# Nanobody mutations at the interface with ribosome-binding factor A

Target, ribosome-binding factor A from Ignavibacteriota: MMSVRLNKINALLKEELSLIFLHKLQDPAIGLITITGVKVSPDLKVAKVYVSVYDKGLREDILNKLTDLRGLIRGQLAQRVRNIRRMPELNFYIDDTLDYVEKIENIFREIHKDDNKQDE

Starting nanobody, numbered sequentially along the chain: QVQLQESGGGLVQPGGSLRLSCAASGFNFILSVMSWVRQAPGEGREWVSSIEGFNRRAYYADSVKGRFTIARDNVKNTLYLLMDSLKSDDTAVYYCARSVTLRKPPESWGQGTQVTVSS

Modelled complex:
């Protein structure tokens, strides 16, 4: 079925892109960049790659860097995943889901800050 | 551990040329904006030139446009500054600097290399 095949491709590309990012795209000054999802188009020509960038102030700059590196990243992905005849083109997008989780954790922290009772 | 090591400075006559190099390690070079910044005796630091990582787009201060060329080798992790038509006003310590974006100040600096332009 088309959706089962696409889900397998999405998972494979996510795993391999995550390894490329771990090995090639780490920098302490940038902070953590992680792949949170991959969605390949039904015609297999384009893949949307969702990334989480920890430093909110760097997100636009990091997207620009990744876009500049698209060809390099796609080439490395193609070398790692030899069973895809033509690797889809990569488009990168910010996933801000972790911002929402952090916001929720901060709300819980505010609710419970009197438990520590340091005043302030 | 971030290291930036400049070399290639020296004494040169007006109109002369020099090539500065900066060997970089301890950070992701291709993701970084690399810059040259200079400081003349008794002056503040003056931005000279910057170059973006993969696309290698370059930017220059008006005082050096047409005379200086910034370049980078992303295989050797080395930044260059080719200085032509040198003037006495170019006398300074030249620093290699690394930043994440053009919009933020550098996070790391080298020790500098002296360029002296004098008869």
């Amino acid at each position: 079925m088309m959706s089962v095949r696409l889900n397998k491709i999405n998972a494979l590309l996510k795993e391999e892109l995550s390894l490329i990012f771990l090995h090639k795209l780490q920098d302490p000054a940038i902070g953590l960049i992680t792949i949170t999802g991959v969605k390949v188009s039904p015609d297999l020509k384009v893949a949307k790659v969702y990334v989480s960038v920890y430093d909110k102030g760097l997100r636009e700059d990091i997207l620009n860097k990744l876009t500049d590196l698209r060809g390099l990243i796609r080439g490395q992905l193609a070398q790692r995943v030899r069973n895809i005849r033509r690797m889809p083109e990569l488009n990168f997008y910010i996933d801000d889901t972790l911002d929402y989780v952090e916001k929720i954790e901060n709300i819980f922290r505010e609710i419970h800050k009197d438990d520590n009772k340091q005043d302030e | 551990q971030v290291q930036l090591q400049e070399s290639g400075g020296g004494l040169v006559q007006p109109g002369g040329s020099l090539r500065l190099s900066c060997a970089a390690s301890g950070f992701n070079f291709i993701l970084s904006v690399m810059s040259w910044v200079r400081q003349a005796p008794g002056e503040g630091r003056e931005w000279v030139s910057s170059i973006e990582g993969f696309n290698r787009r370059a930017y220059y201060a008006d005082s050096v446009k047409g005379r200086f060329t910034i370049a980078r080798d992303n295989v050797k992790n080395t930044l260059y500054l080719l200085m032509d038509s040198l003037k006495s006003d170019d006398t300074a310590v030249y620093y290699c600097a690394r930043s994440v974006t053009l919009r933020k100040p550098p996070e790391s600096w080298g020790q500098g290399t002296q360029v002296t332009v004098s008869s």

All structures and binding outcomes here were predicted by computation, and none was measured.

## K104R

The K104R mutant's predicted affinity for the target increased. The lysine, in CDR3, had rested against target L58. Arginine kept that contact and added a salt bridge to target D55, probably because its longer reach and broad guanidinium group suited the carboxylate. This mutant became the parent sequence.

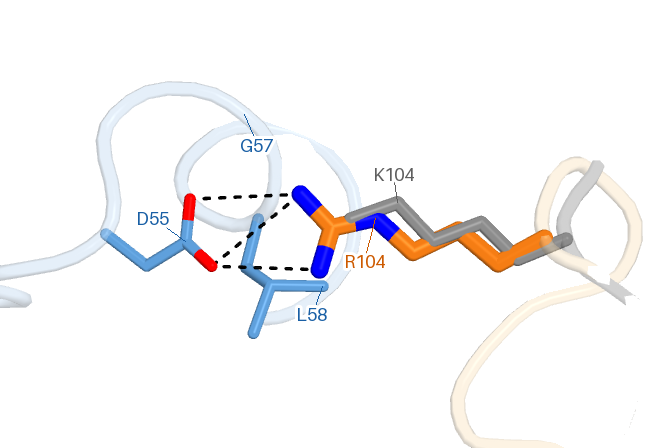
K104R near target D55, G57 and L58, with the old side chain gray, the new one orange and target residues blue. Each close-up shows one of several predicted models, with close polar atoms joined by dashes; the discussion ignores those that don't recur across predictions.

## I30Y

Predicted binding with I30Y worsened sharply. The CDR1 isoleucine had only grazed target L69, yet with tyrosine the complex could not be modelled reliably. A light contact evidently did not guarantee room for a large aromatic ring, and the mutation was dropped.

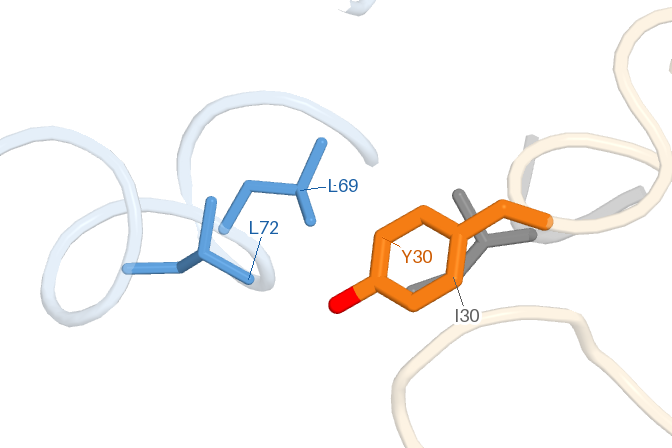
I30Y beside target L69 and L72.

## L31V and R103A

With L31V and R103A in place, computed binding fell steeply, and no dependable pose emerged. Binder L31 had nestled against target L25 and I30, while binder R103 paired with target D61. Valine shortened a hydrophobic side chain and alanine removed a charge, so either could have been responsible.

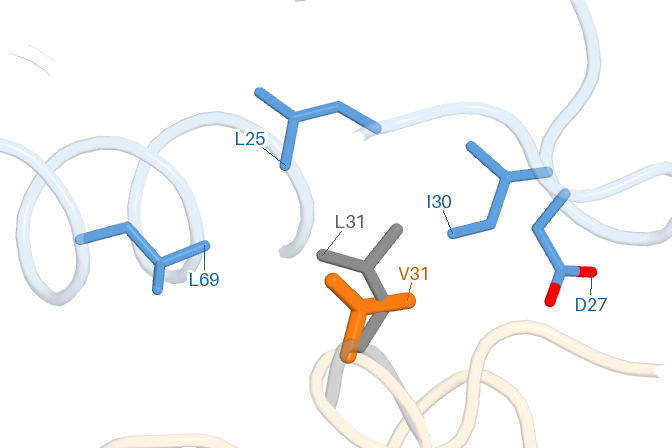
L31V overlaid on the parent pose, with target L25, D27, I30 and L69.

## V100P

The prediction placed V100P far below the parent sequence, with no trustworthy pose. In CDR3, V100 had contacted target A29 and L58 and hydrogen-bonded through its backbone to target K65. Proline restricts the backbone and lacks an amide hydrogen, so it may have distorted the loop.

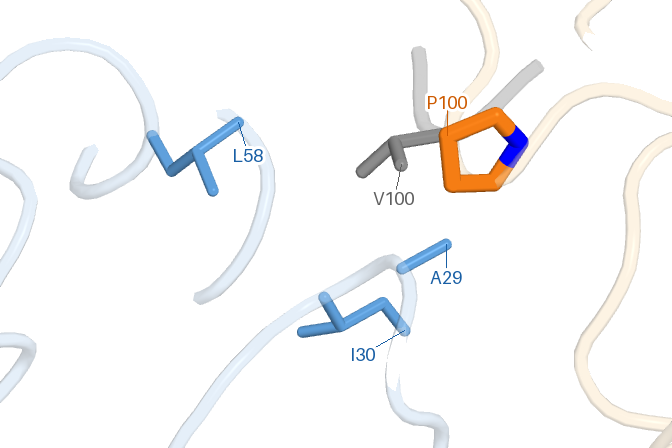
V100P among target A29, I30 and L58.

## F54Y and T101S

The complex bearing F54Y and T101S was predicted to be tighter than that of the parent sequence. In CDR2, tyrosine lay against target D68 and L69, as phenylalanine had. In CDR3, serine hydrogen-bonded to target D61, where threonine had only packed. That bond offered a plausible explanation, but the two mutations were not separated. Both were carried forward.

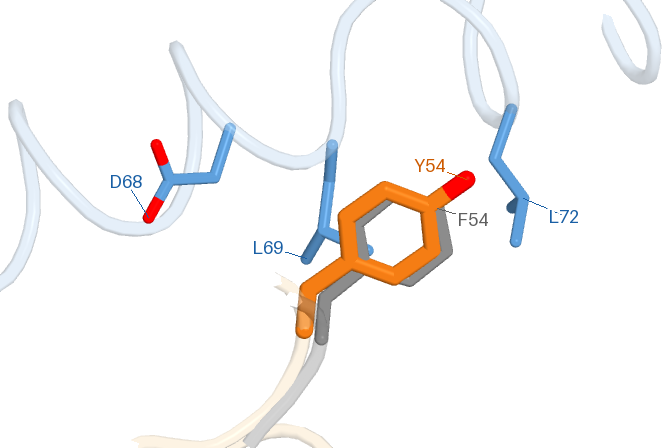
F54Y beside target D68, L69 and L72.

## V100P and R104K

Given V100P and R104K, affinity was expected to drop greatly, and the binder could not be placed with confidence. Proline again replaced the valine that met target A29, I30, L58 and K65, while lysine probably gave up the bridge to target D55. Both residues had already ranked lower in single comparisons.

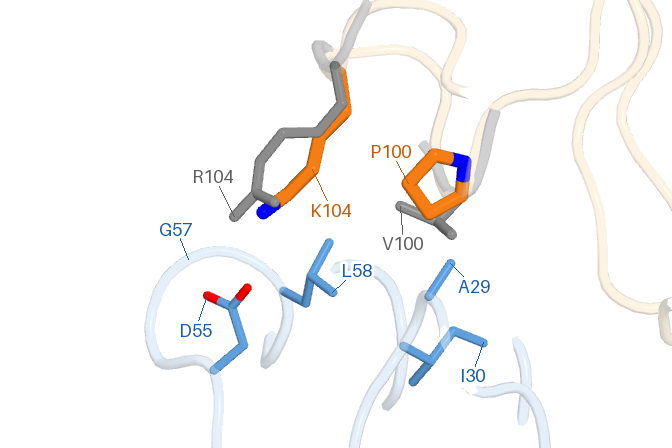
V100P and R104K overlaid on the parent pose, with target A29, I30, D55, G57 and L58.

## N28S

The N28S mutant's computed affinity decreased markedly. In CDR1, N28 had hydrogen-bonded to the backbone of target K24 and Q26. Serine kept the packing and backbone bond with target D27 but lost both of those other bonds, presumably because a short hydroxyl could not span the same partners as an amide. A new contact between binder L31 and target K65 did not compensate.

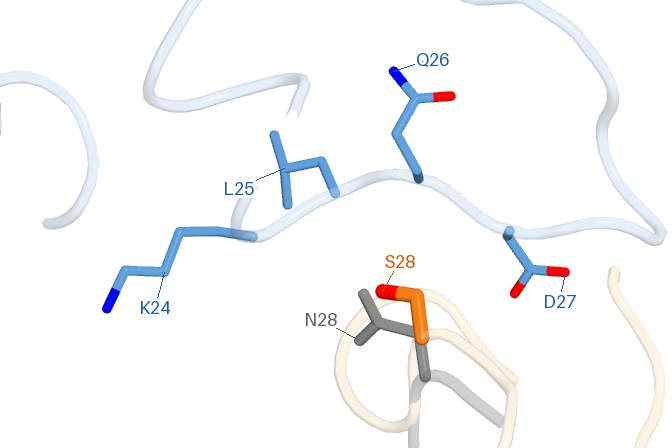
N28S alongside target K24, L25, Q26 and D27.

## N28Y and I30L

Modelled binding with N28Y and I30L became much worse, leaving no reliable structure. Tyrosine removed the amide that had held the target backbone at K24 and Q26, while leucine reshaped a side chain that had brushed target L69. The serine result cast suspicion on N28Y, although this pair could not settle the matter.

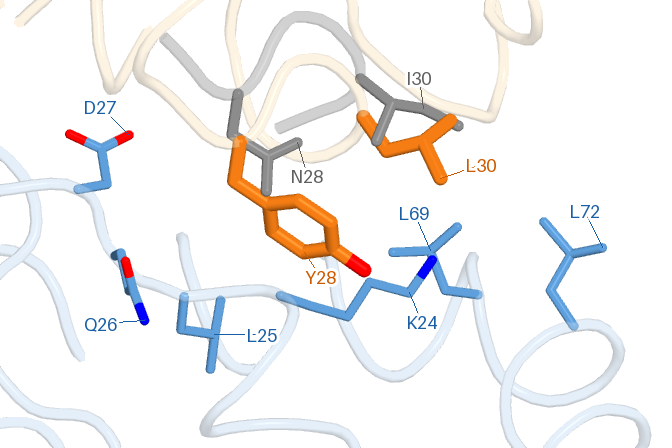
N28Y and I30L with target K24 through D27, L69 and L72.

## N28T and R104Y

With N28T and R104Y in place, predicted binding fell a long way and the pose was uncertain. Threonine probably lacked the asparagine's reach to the target backbone, and tyrosine had no positive charge to offer target D55. Polar contacts in CDR1 and CDR3 were thus put at risk together.

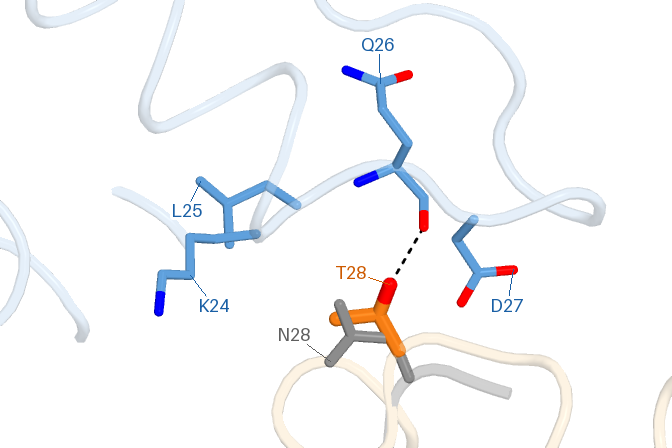
N28T alongside target K24, L25, Q26 and D27.

## Y54V and R103H

The calculation ranked Y54V with R103H far beneath the parent sequence and gave no convincing complex. Valine removed the ring that had covered target D68 and L69. Binder R103 had bridged both target E60 and D61 in this parent, a role that the shorter, mostly neutral histidine seemed unlikely to fill.

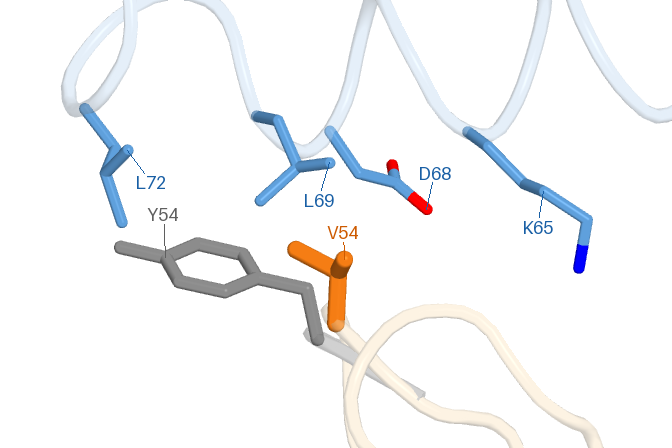
Y54V overlaid on the parent pose, with target K65, D68, L69 and L72.

## L31T and N55G

The complex carrying L31T and N55G was predicted to be much looser, and its geometry was unresolved. Threonine put a small polar group where leucine had met the hydrophobic target residues L25 and I30. Glycine deleted the CDR2 side chain that had hydrogen-bonded to target D68. Either loss could have mattered.

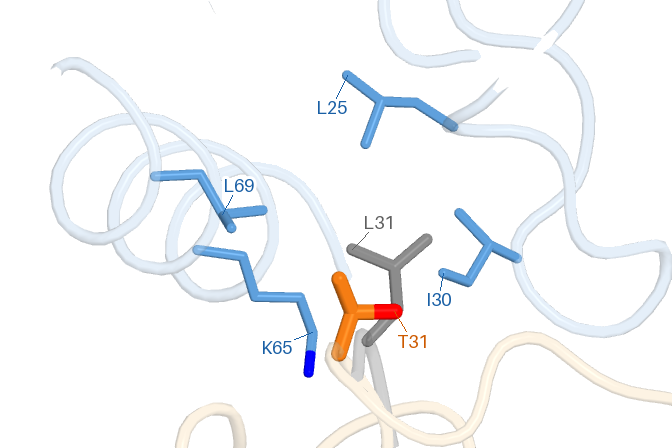
L31T overlaid on the parent pose, with target L25, I30, K65 and L69.

## F27W and S101K

After F27W and S101K, expected affinity decreased severely, with no credible pose. Binder F27 had only skimmed target D27, and binder S101 had hydrogen-bonded to target D61. Lysine might have seemed a natural partner for that aspartate, but both mutations added bulk, and either may have crowded its loop or the interface.

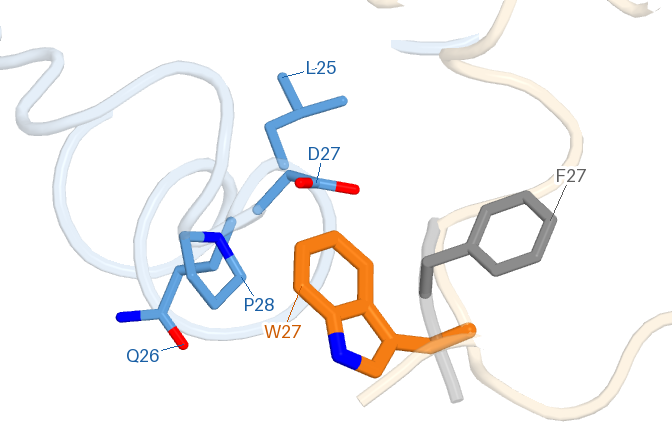
F27W overlaid on the parent pose, with target L25, Q26, D27 and P28.

## Y54S and R98Y

The mutant with Y54S and R98Y lost much of its predicted affinity and could not be positioned reliably. Serine was probably too small to replace the ring against target D68 and L69. Tyrosine could not reproduce the salt bridge from binder R98, in CDR3, to target D27.

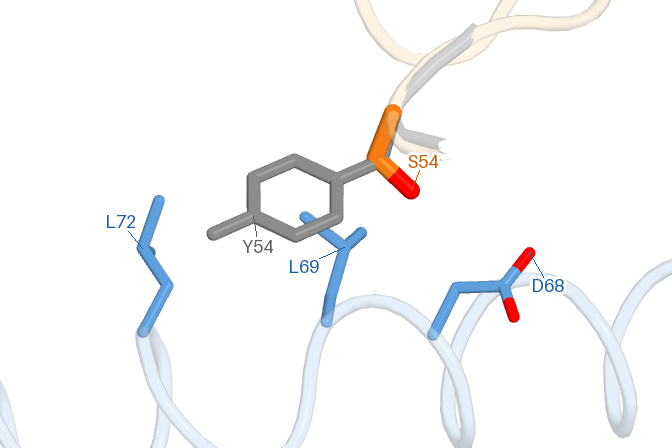
Y54S overlaid on the parent pose, with target D68, L69 and L72.

## N55Y

Computed binding with N55Y worsened greatly. Asparagine had both touched target D68 and hydrogen-bonded to it, whereas tyrosine retained only the packing. This suggested that the carboxylate needed a well-placed donor, and that the tyrosine hydroxyl sat too far out to serve as one.

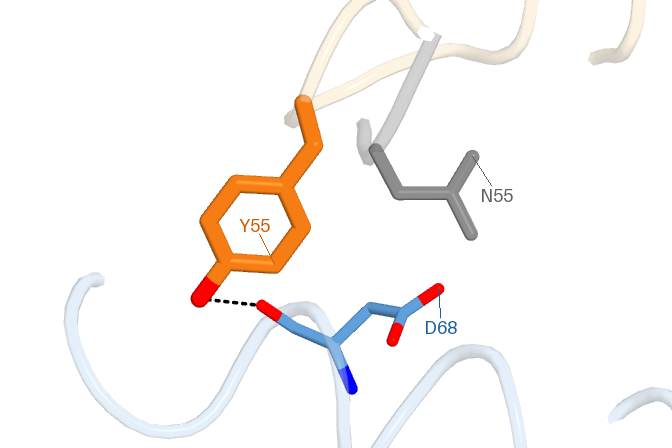
N55Y beside target D68.

## R98K and R103T

With R98K and R103T in place, predicted binding dropped sharply, and no secure pose was found. Lysine preserved the charge that had faced target D27, though with different reach and geometry. Threonine removed the charge facing target E60 and D61. Whether lysine alone would have been tolerated remained open.

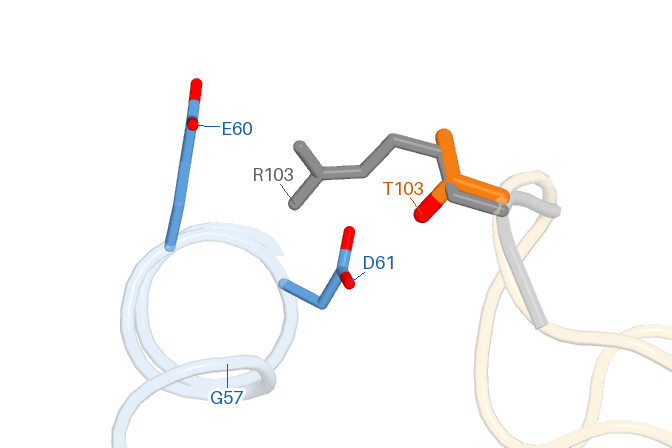
R103T overlaid on the parent pose, with target G57, E60 and D61.

## S32G and Y54E

Modelling put S32G with Y54E far below the parent sequence. Neither serine nor glycine at binder position 32 made a consistent target contact. Glutamate still lay against target D68 and L69, but the binder shifted and its N28 lost the hydrogen bond to the backbone of target Q26. Repulsion from target D68 was one possible cause, and a more flexible CDR1 was another.

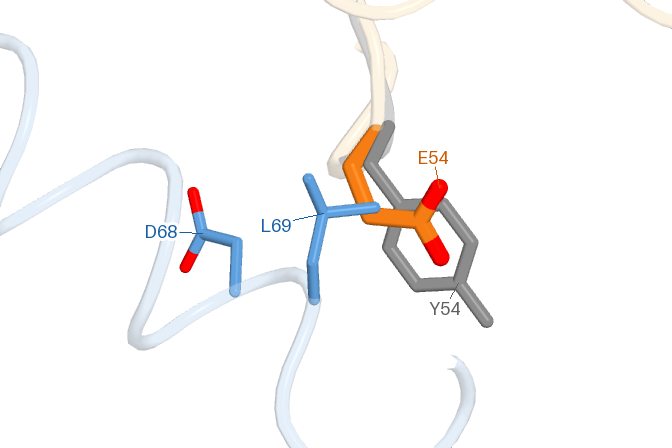
Y54E near target D68 and L69, with the parent binder overlaid on the mutant pose.

## N28Y and Y54W

The complex with N28Y and Y54W was computed to be far weaker, without a well-defined arrangement. The amide that had bonded to target K24 and Q26 was again missing. Tryptophan retained aromatic character at the position facing target D68 and L69, but its own effect could not be read from this pair.

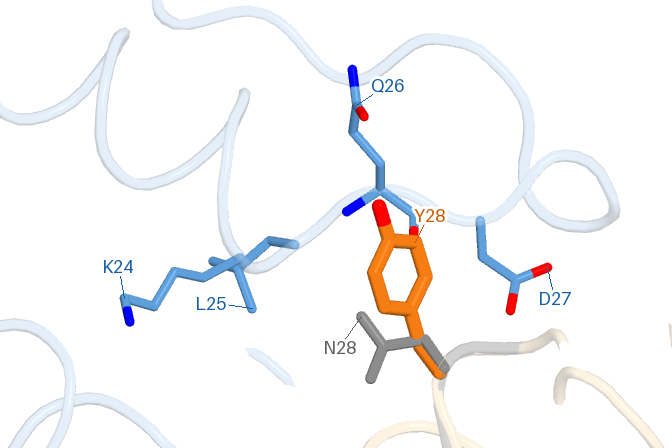
N28Y overlaid on the parent pose, with target K24, L25, Q26 and D27.

## I30L and E107D

Given I30L and E107D, affinity was expected to increase. Leucine settled against target L69, which isoleucine had scarcely reached, while the shorter aspartate in CDR3 kept only a faint contact with target A29. Better hydrophobic fit was a reasonable explanation, though neither mutation was tested alone. The result also pointed further toward N28Y as the liability in its earlier pairing with I30L. Both new residues entered the parent sequence.

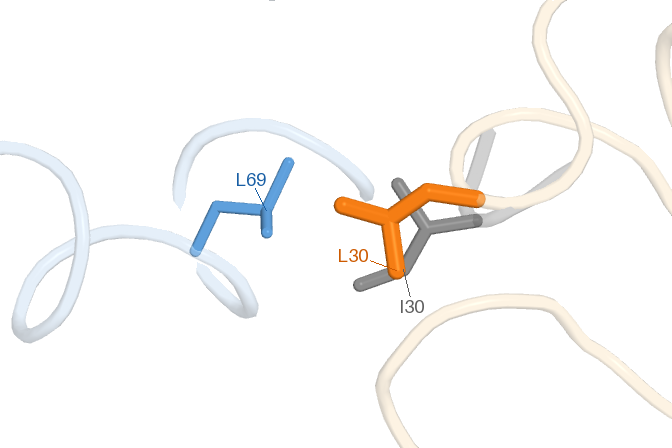
I30L beside target L69.

## S32R

The S32R mutant's predicted affinity decreased steeply. Serine had lightly touched target D27 in this parent, and arginine pressed against it and formed a salt bridge. However, binder N28 lost its backbone bond and packing with that same aspartate, and binder L30 lost its contact with target L69. The added bridge apparently cost more in CDR1 fit than it returned, and serine was retained.

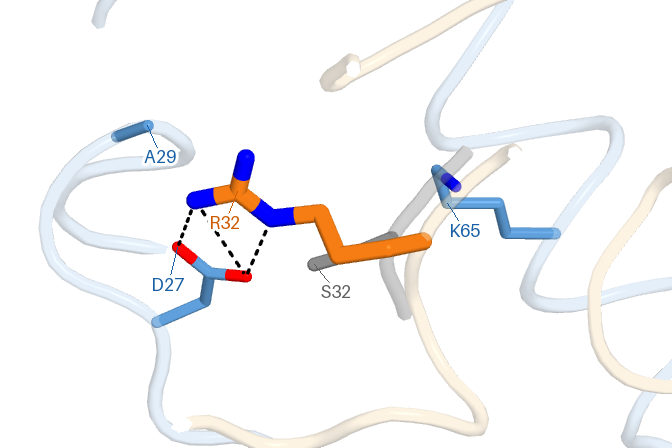
S32R near target D27, A29 and K65.

## The resulting sequence and the target's preferences

The highest-ranked design combined I30L, F54Y, T101S, K104R and E107D. It was predicted to bind far better than the starting nanobody, with a confidently modelled interface.

Its sequence was: QVQLQESGGGLVQPGGSLRLSCAASGFNFLLSVMSWVRQAPGEGREWVSSIEGYNRRAYYADSVKGRFTIARDNVKNTLYLLMDSLKSDDTAVYYCARSVSLRRPPDSWGQGTQVTVSS

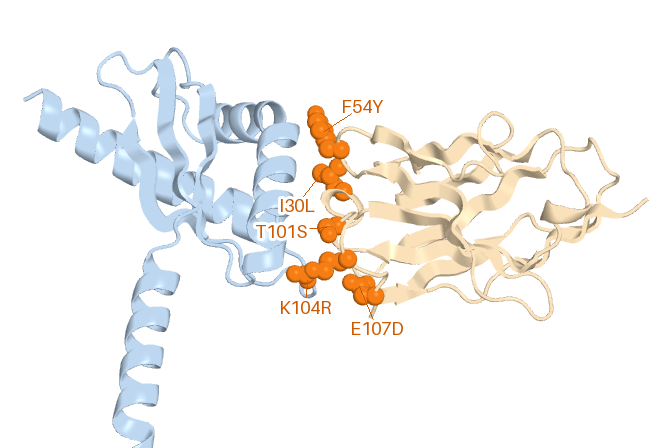
The whole final complex, with the target pale blue, the binder pale orange and side chains that differ from the start as orange spheres.

The predictions favored a binder that met the target's acidic residues with arginines and compact hydrogen-bond donors. Binder R98 paired with target D27, R103 with target E60 and D61, and R104 with target D55, although only at 104 was arginine's advantage isolated. Binder N55 bonded to target D68, S101 to target D61, and N28 to the target backbone at K24 and Q26. Every mutant that replaced either asparagine ranked far lower.

For packing, the favored binder had medium-sized aliphatic side chains and a ring: L30 against target L69, L31 against target L25 and I30, V100 against target A29, I30 and L58, and Y54 across target D68 and L69.

The predictions argued against proline at binder position 100, tyrosine at 30 or 55, and arginine at 32 despite its extra salt bridge. On the less direct evidence of paired mutations, they also disfavored shortening binder L31, removing the ring at 54, or giving up the positive charge at 98 or 103.